# Antibody contacts on a halobacterial HPr protein

The target was an HPr-family phosphocarrier from Halobacteria: MERTVTVVPEAGLHARPASKLVQTANRFDADVSIGRANDGDDGLVRADSMLSVSGLNVGHGESVRVVAEGAEAADALDAVCDLLTSEVEEGKESESDDTESADDGGDPT

The starting binder was an antibody Fv: VH: EVQLQQSGAELVRPGASVKLSCTASGFTIAYSTIHWVKQRPEQGLEWIGRILVSSGKTEYDPSFQGKATITADTSSNTAYLELSSLTSEDTAVYYCTRKGSVDGQLMYYWGQGTSVTVSS VL: DIQMTQSPASLSASVGETVTITCRASGNLFGLLAWYQQKQGKSPQLLVYNADELADGVPSRFSGSGSGTQYSLKINSLQPEDFGSYYCQHQINNYRMTFGGGTKLEVK

Structure prediction before any mutation:
């Protein structure tokens, strides 16, 4: 099963966001793959490999395709896509709506 | 209750082959990934490879390619590890294991291990 | 693949002591490191994952720490059931399980 999402974190998929992705994918009994939306199946890399994920060089605002296979594929897809579409950083570089008070009326972070 | 039950101890001769089994209960392997791990006497743990049972896709550590073959049979809910051309270096305990997420926490389920002794 | 060196290879300690086992990697693991306990004659059991997250049912006297290339497992106030072997493990490359060489913890 698969889903296409737009990467929300300003840092994109650099070392720390990439490690969070790998940590998330590694919790599930599922093979998770990720690639740039336009690259087709040949552009998919394993989302449970830090080296492969880092090599994608995906930035903020780019679209990615996430593919999951296995017993926990649906749960893995939900968790990985939630990570990719949430602002989770805090290298202390708040955006214009950087009142990160989670009381923005239920915006997930 | 999730369990992995492995086959009994094997005493085999050099040059023979052996096929070890790992039978699941409490879940179906049809959609799971099953890993195999080797432990020689008084030594550490070595990853052999894995199978994603739904697709039949396998991956092996390069040192086990040509030595190990991982298969599965969904009708018996069993994964297999076949070891060929046995030598004394293959004398070890072999484990099967599966991971999963329970209440947001990582879990590993391990079989009890199968002892293989290669003796001339 | 990133290789790991555990130290010490063996350790003698008494019940009630606090011990620390270390794992050094040949490259950055980004916190993607687990610790396993294996008691004699038993299968390995997960203790810690993601460097510092305790697995379910693991006593709080166990703690993991570290980042980059250096990681530690600490056992406060050793209990008789804590003697056995300990392994670090990562899955940073090729989704394979890569284990350290192990540390044997023996009663003094």
């Amino acid at each position: 099963m698969e889903r296409t999402v737009t990467v929300v974190p300003e840092a994109g998929l650099h070392a720390r966001p990439a490690s969070k992705l790998v940590q998330t994918a590694n919790r599930f009994d599922a093979d998770v793959s990720i690639g740039r939306a336009n690259d087709g199946d040949d552009g998919l890399v394993r989302a449970d490999s830090m080296l492969s994920v880092s090599g994608l060089n995906v930035g903020h605002g780019e679209s990615v395709r996430v593919v999951a296979e296995g017993a926990e594929a649906a749960d893995a897809l939900d968790a990985v896509c939630d990570l990719l579409t949430s602002e989770v950083e805090e290298g202390k570089e708040s955006e214009s709506d950087d009142t990160e008070s989670a009381d923005d009326g239920g915006d997930p972070t | 209750e999730v369990q992995l039950q492995q086959s009994g101890a094997e005493l085999v001769r050099p040059g023979a082959s052996v096929k070890l089994s790992c039978t699941a209960s409490g879940f179906t392997i049809a959609y799971s990934t099953i890993h195999w791990v080797k432990q020689r006497p008084e030594q550490g743990l070595e990853w052999i490879g894995r199978i994603l049972v739904s697709s039949g896709k396998t991956e092996y550590d390069p040192s086990f390619q040509g030595k190990a073959t991982i298969t599965a049979d969904t009708s018996s809910n069993t994964a297999y590890l076949e070891l060929s051309s046995l030598t004394s270096e293959d004398t070890a305990v072999y484990y099967c294991t599966r991971k999963g997420s329970v209440d947001g926490q990582l879990m590993y389920y391990w079989g009890q291990g199968t002892s293989v002794t290669v003796s001339s | 693949d990133i290789q790991m060196t555990q130290s010490p290879a063996s350790l003698s300690a008494s019940v009630g002591e606090t011990v620390t086992i270390t794992c050094r990697a040949s490259g950055n693991l980004f916190g993607l490191l687990a610790w396993y306990q294996q008691k004699q004659g038993k299968s390995p059991q997960l203790l810690v994952y993601n460097a510092d997250e305790l697995a379910d049912g693991v006593p709080s006297r166990f703690s993991g720490s570290g980042s980059g290339t250096q990681y530690s497992l600490k056992i406060n106030s050793l209990q008789p059931e804590d003697f056995g072997s300990y392994y670090c493990q990562h899955q940073i490359n090729n989704y394979r399980m890569t284990f350290g060489g192990g540390t044997k913890l023996e009663v003094k």

The site combined helical residues (Val22, Gln23, Asn26, Arg27, Met50) with charged loop and strand residues (Asp29, Asp31, Arg46, Asp48, Glu69, Glu72). Target residues carry no prefix, while H: and L: mark the binder's heavy and light chains, each numbered sequentially. Each variant was compared with its parent, the best design up to that point. All structures and binding effects were computed and would need testing by experiment.

## The light-chain face

For L:N94R in CDR-L3, the prediction was weaker binding. L:Asn94 had no persistent contact, and arginine added only a main-chain hydrogen bond to Asp48, so its long, charged side chain apparently offered nothing useful.

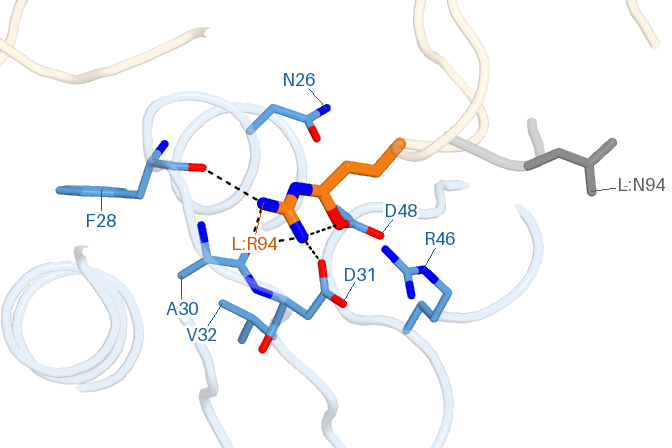
L:N94R near target Asn26, Arg46 and Asp48, with the old side chain gray, the new one orange and target residues blue. Here and below, any dashes link polar atoms that lie close in one sampled model; only those that persist from model to model count as bonds in the text.

With L:Y95P, predicted affinity improved. Tyrosine had hydrogen-bonded to Arg46 and lain against Arg46 and Asp48, whereas proline only rested against Arg46. However, H:Lys99 and L:Gln91 gained hydrogen bonds to Asn26, and L:Asn94 to the Asp48 backbone, suggesting that the compact, rigid ring seated the loop better. This variant became the parent.

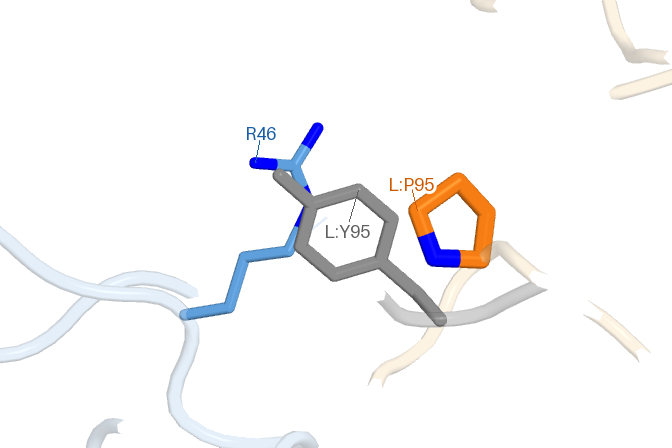
L:Y95P beside target Arg46.

L:F30L in CDR-L1 greatly reduced modelled binding. Phenylalanine had lain against Met50, while leucine met Ser19 and bonded to Gln23 through its backbone. The newly gained bonds to Asn26 disappeared. An aromatic ring probably suited the methionine's flexible, nonpolar side chain better.

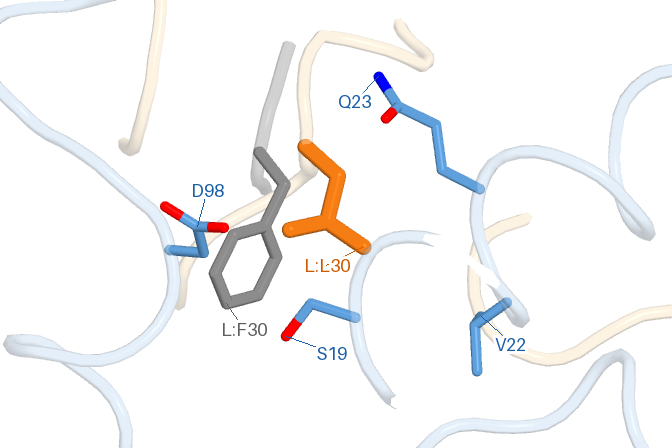
L:F30L near target Ser19, Val22 and Gln23.

The nearby L:L32F was also expected to bind far more weakly. Phenylalanine kept leucine's contacts with Val22, Gln23 and Met50 and reached Ser19, but hydrogen bonds from neighbouring loops to Asn26 and Met50 were lost. The larger ring may have pushed those loops out of place.

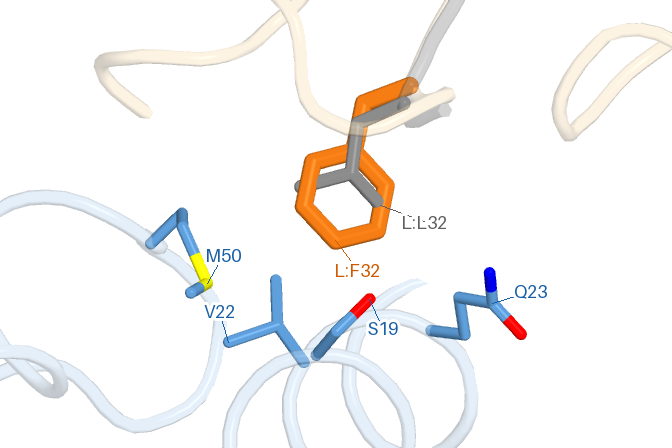
L:L32F among target Ser19, Val22, Gln23 and Met50.

Computed against the parent, L:L32S with L:P95W was strongly unfavourable. Serine gave up leucine's hydrophobic contacts and only grazed Gln23, while tryptophan, like proline, lay against Arg46. Lost packing was a plausible cause, although the replacements were not tested separately.

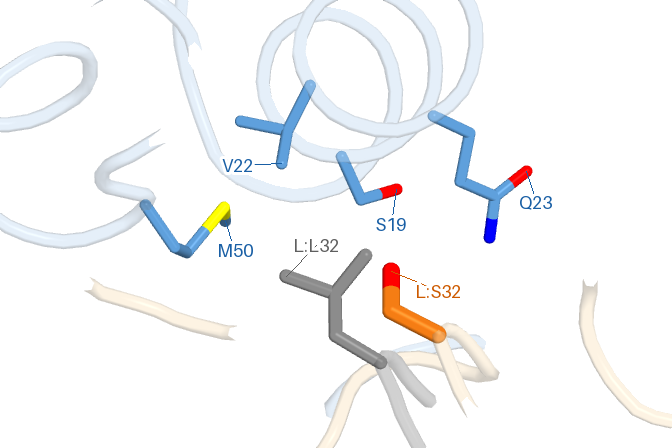
L:L32S with target Ser19, Val22, Gln23 and Met50.

For H:L52T in CDR-H2 with L:L32F, the prediction was weaker binding. H:Leu52 had covered Asp31 and Glu69, but the shorter threonine scarcely reached Asp31. L:Phe32 again met Ser19, this time without Met50. The decline was milder than with L:L32F alone, which the contacts did not clearly explain.

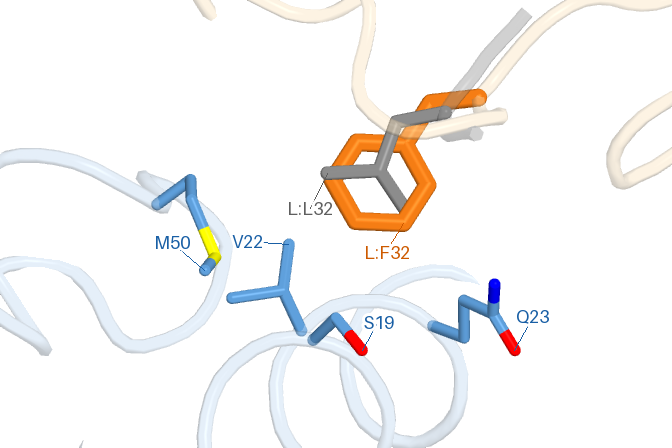
L:L32F, from the paired variant, with target Ser19, Val22, Gln23 and Met50.

With L:P95E, predicted affinity fell sharply. Glutamate could in principle have paired with Arg46, but it made only marginal contact where proline had packed, and the L:Gln91 bond to Asn26 was lost. Loop shape appeared to matter more here than complementary charge.

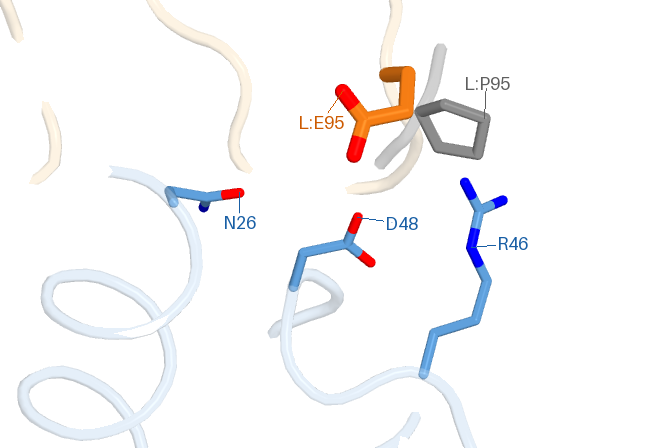
L:P95E near target Asn26, Arg46 and Asp48.

## The heavy-chain loops

H:R50K in CDR-H2 with H:G100A in CDR-H3 left modelled binding about the same. Lysine preserved arginine's salt bridge to Asp31 and its proximity to the like-charged Arg46. Alanine, like glycine, only brushed Arg27, Asp29 and Glu72. The parent was retained.

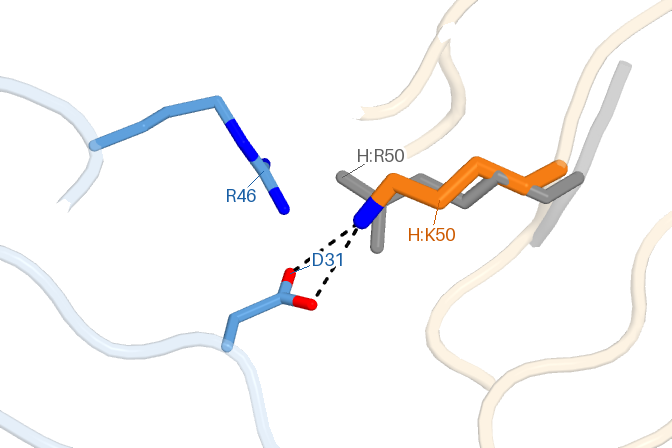
H:R50K with target Asp31 and Arg46.

The pairing of H:Y31F in CDR-H1 and H:G104T in CDR-H3 was expected to bind far more weakly. Tyrosine had lain against Ala71 with a main-chain hydrogen bond, and the glycine backbone had bonded to Arg27. The variant could not be placed reliably on the target, so neither its contacts nor the responsible replacement could be identified.

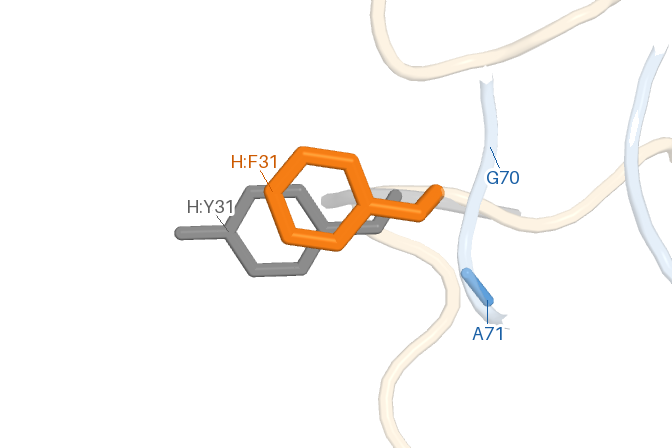
H:Y31F with target Gly70 and Ala71.

Relative to the parent, H:L106N in CDR-H3 was computed to be much worse. Leucine had rested against Arg27, whereas asparagine held no lasting contact, and the main-chain bond between H:Ser101 and Arg27 was lost. Arginine's aliphatic stem probably favoured a nonpolar neighbour.

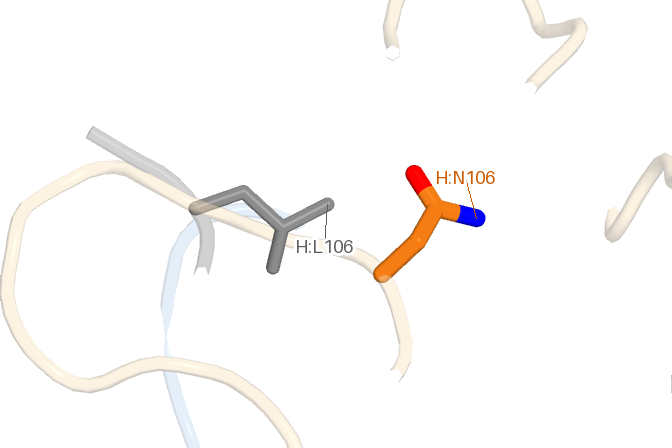
H:L106N, with no target residue close enough to be drawn.

## CDR-L3 and the heavy chain's acidic contacts

For L:N94M, the prediction was weaker binding. In this parent, asparagine hydrogen-bonded to Asn26 and the Asp48 backbone. Methionine replaced those bonds with nonpolar contact, keeping its backbone bond to Arg46, while L:Gln91 and L:Asn93 lost bonds to Asn26 and Ser49. As with arginine, a long side chain seemed to fit poorly.

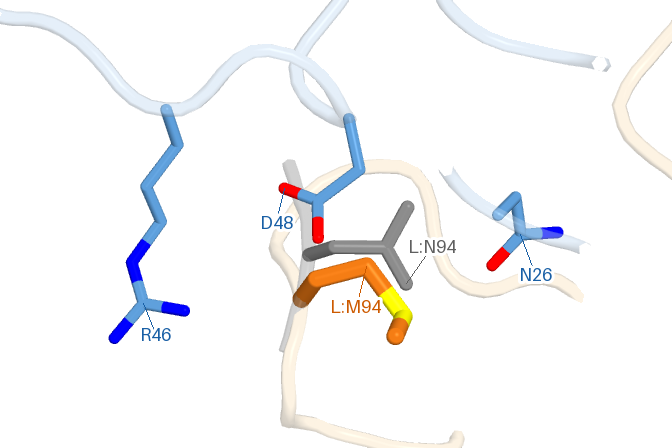
L:N94M among target Asn26, Arg46 and Asp48.

With H:S32D in CDR-H1, predicted affinity dropped steeply. Serine had hydrogen-bonded to Asp29, and aspartate instead placed a negative charge beside that carboxylate. Repulsion was the likely cause, and bonds to Asn26, Arg27 and Asp48 were lost elsewhere.

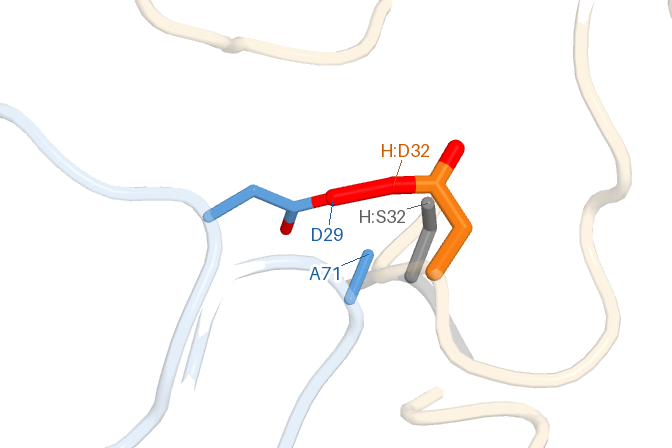
H:S32D near target Asp29 and Ala71.

L:Q91K in CDR-L3 left modelled binding essentially unchanged. Glutamine's hydrogen bond to Asn26 gave way to slight contact with Asn26 and Asp48, without a salt bridge, and neighbouring bonds to Ser49 and Met50 disappeared. The contacts did not explain why these losses were tolerated. The replacement was not kept.

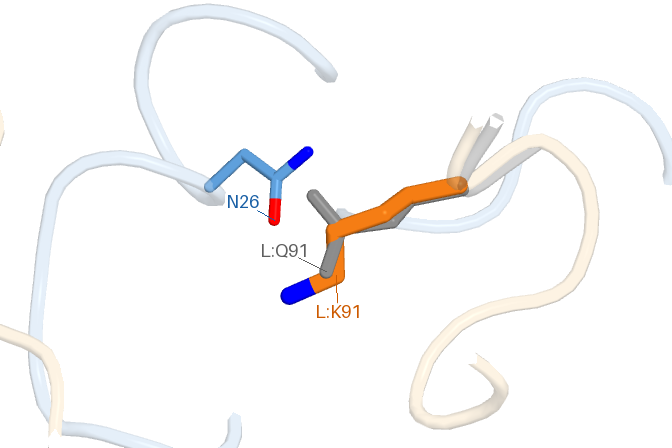
L:Q91K beside target Asn26.

L:N94G was expected to strengthen binding. Glycine gave up asparagine's bonds to Asn26 and Arg46 and held Asp48 through the main chain alone. H:Lys99 and L:Gln91 also lost bonds to Asn26, but L:Asn93 gained bonds to the Met50 and Leu51 backbones. Removing the side chain may have let the loop settle closer, consistent with the arginine and methionine results. This variant became the parent.

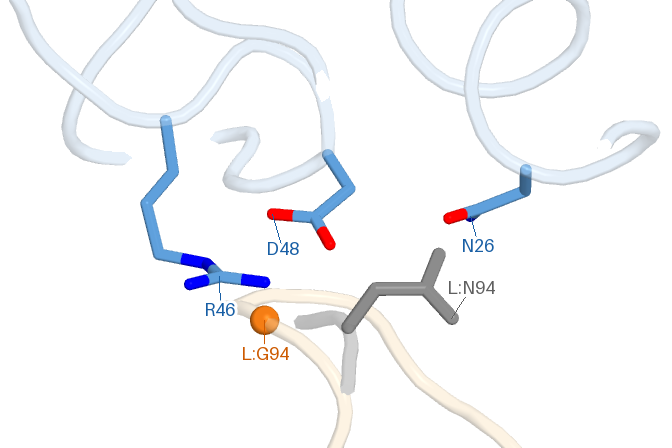
L:N94G with target Asn26, Arg46 and Asp48.

Against that parent, H:Y31K with L:Q91K was computed to favour binding. H:Lys31 preserved tyrosine's contacts with Ala71 and extended to Gly70. Where L:Gln91 now only skimmed Asn26 and Asp48, lysine hydrogen-bonded to Asn26 and formed a salt bridge with Asp48. L:Gly94 may have made room for that pairing, but neither lysine's contribution was isolated. Both were carried forward.

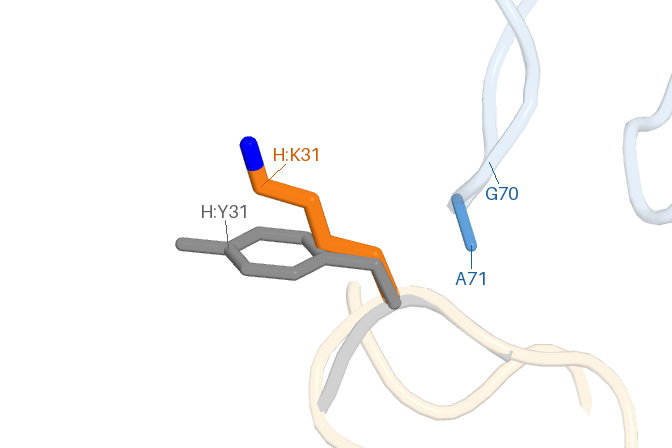
H:Y31K beside target Gly70 and Ala71.

For H:S32V with H:R50K, the prediction was much weaker binding. Valine lacked serine's hydroxyl and hardly contacted Asp29, while lysine retained the Asp31 salt bridge. H:Arg98 also lost its salt bridge to Glu72. Because H:R50K had been tolerated in another pairing, valine was the likelier cause, though it was not tested alone.

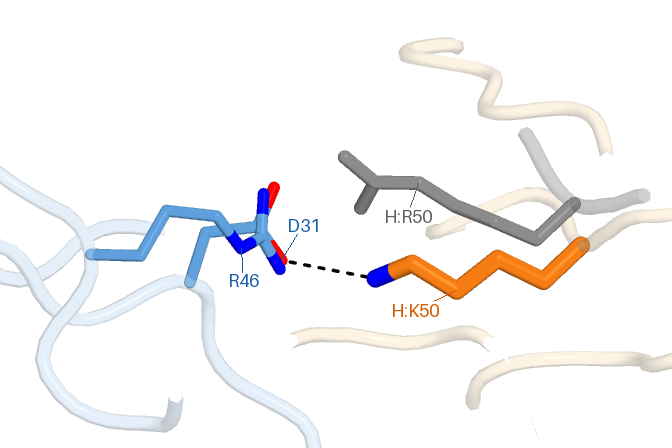
H:R50K, as paired with H:S32V, with target Asp31 and Arg46.

## The resulting interface

The best design carried H:Y31K, L:Q91K, L:N94G and L:Y95P. It was predicted to bind far better than the starting Fv, with a confidently modelled interface.

Its sequence was: VH: EVQLQQSGAELVRPGASVKLSCTASGFTIAKSTIHWVKQRPEQGLEWIGRILVSSGKTEYDPSFQGKATITADTSSNTAYLELSSLTSEDTAVYYCTRKGSVDGQLMYYWGQGTSVTVSS VL: DIQMTQSPASLSASVGETVTITCRASGNLFGLLAWYQQKQGKSPQLLVYNADELADGVPSRFSGSGSGTQYSLKINSLQPEDFGSYYCQHKINGPRMTFGGGTKLEVK

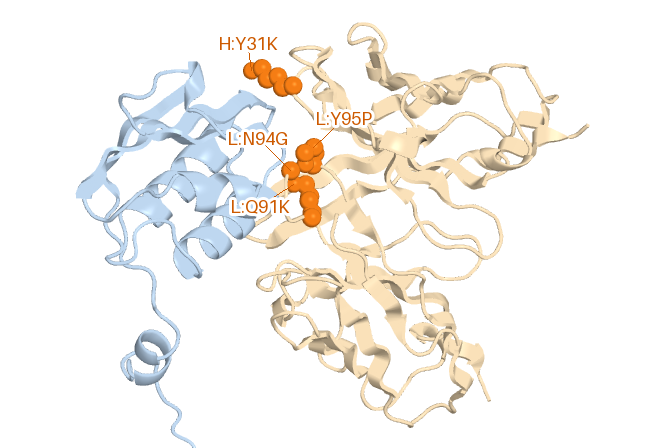
The final complex, with the target pale blue, the binder pale orange and side chains that differ from the start shown as orange spheres.

## What the target wants from a binder

On the helical surface, the predictions favoured well-fitted hydrophobic side chains: aromatic L:Phe30 against Met50, medium-sized L:Leu32 against Val22, Gln23 and Met50, and H:Leu106 along Arg27. Beside Arg46 and Asp48, they favoured a compact CDR-L3 with L:Gly94 and L:Pro95.

The acidic residues were met by hydrogen-bond donors and positive charges. Asp29 took the small hydroxyl of H:Ser32 and, with Glu72, paired with H:Arg98. Asp31 paired with arginine or lysine at H:50, and Asp48 with L:Lys91, which was favoured only alongside L:Gly94 and H:Lys31.

The predictions argued against long side chains at L:94, glutamate at L:95, leucine at L:30, added bulk at L:32, a polar residue at H:106, and loss of the H:32 hydroxyl, particularly to a negative charge beside Asp29.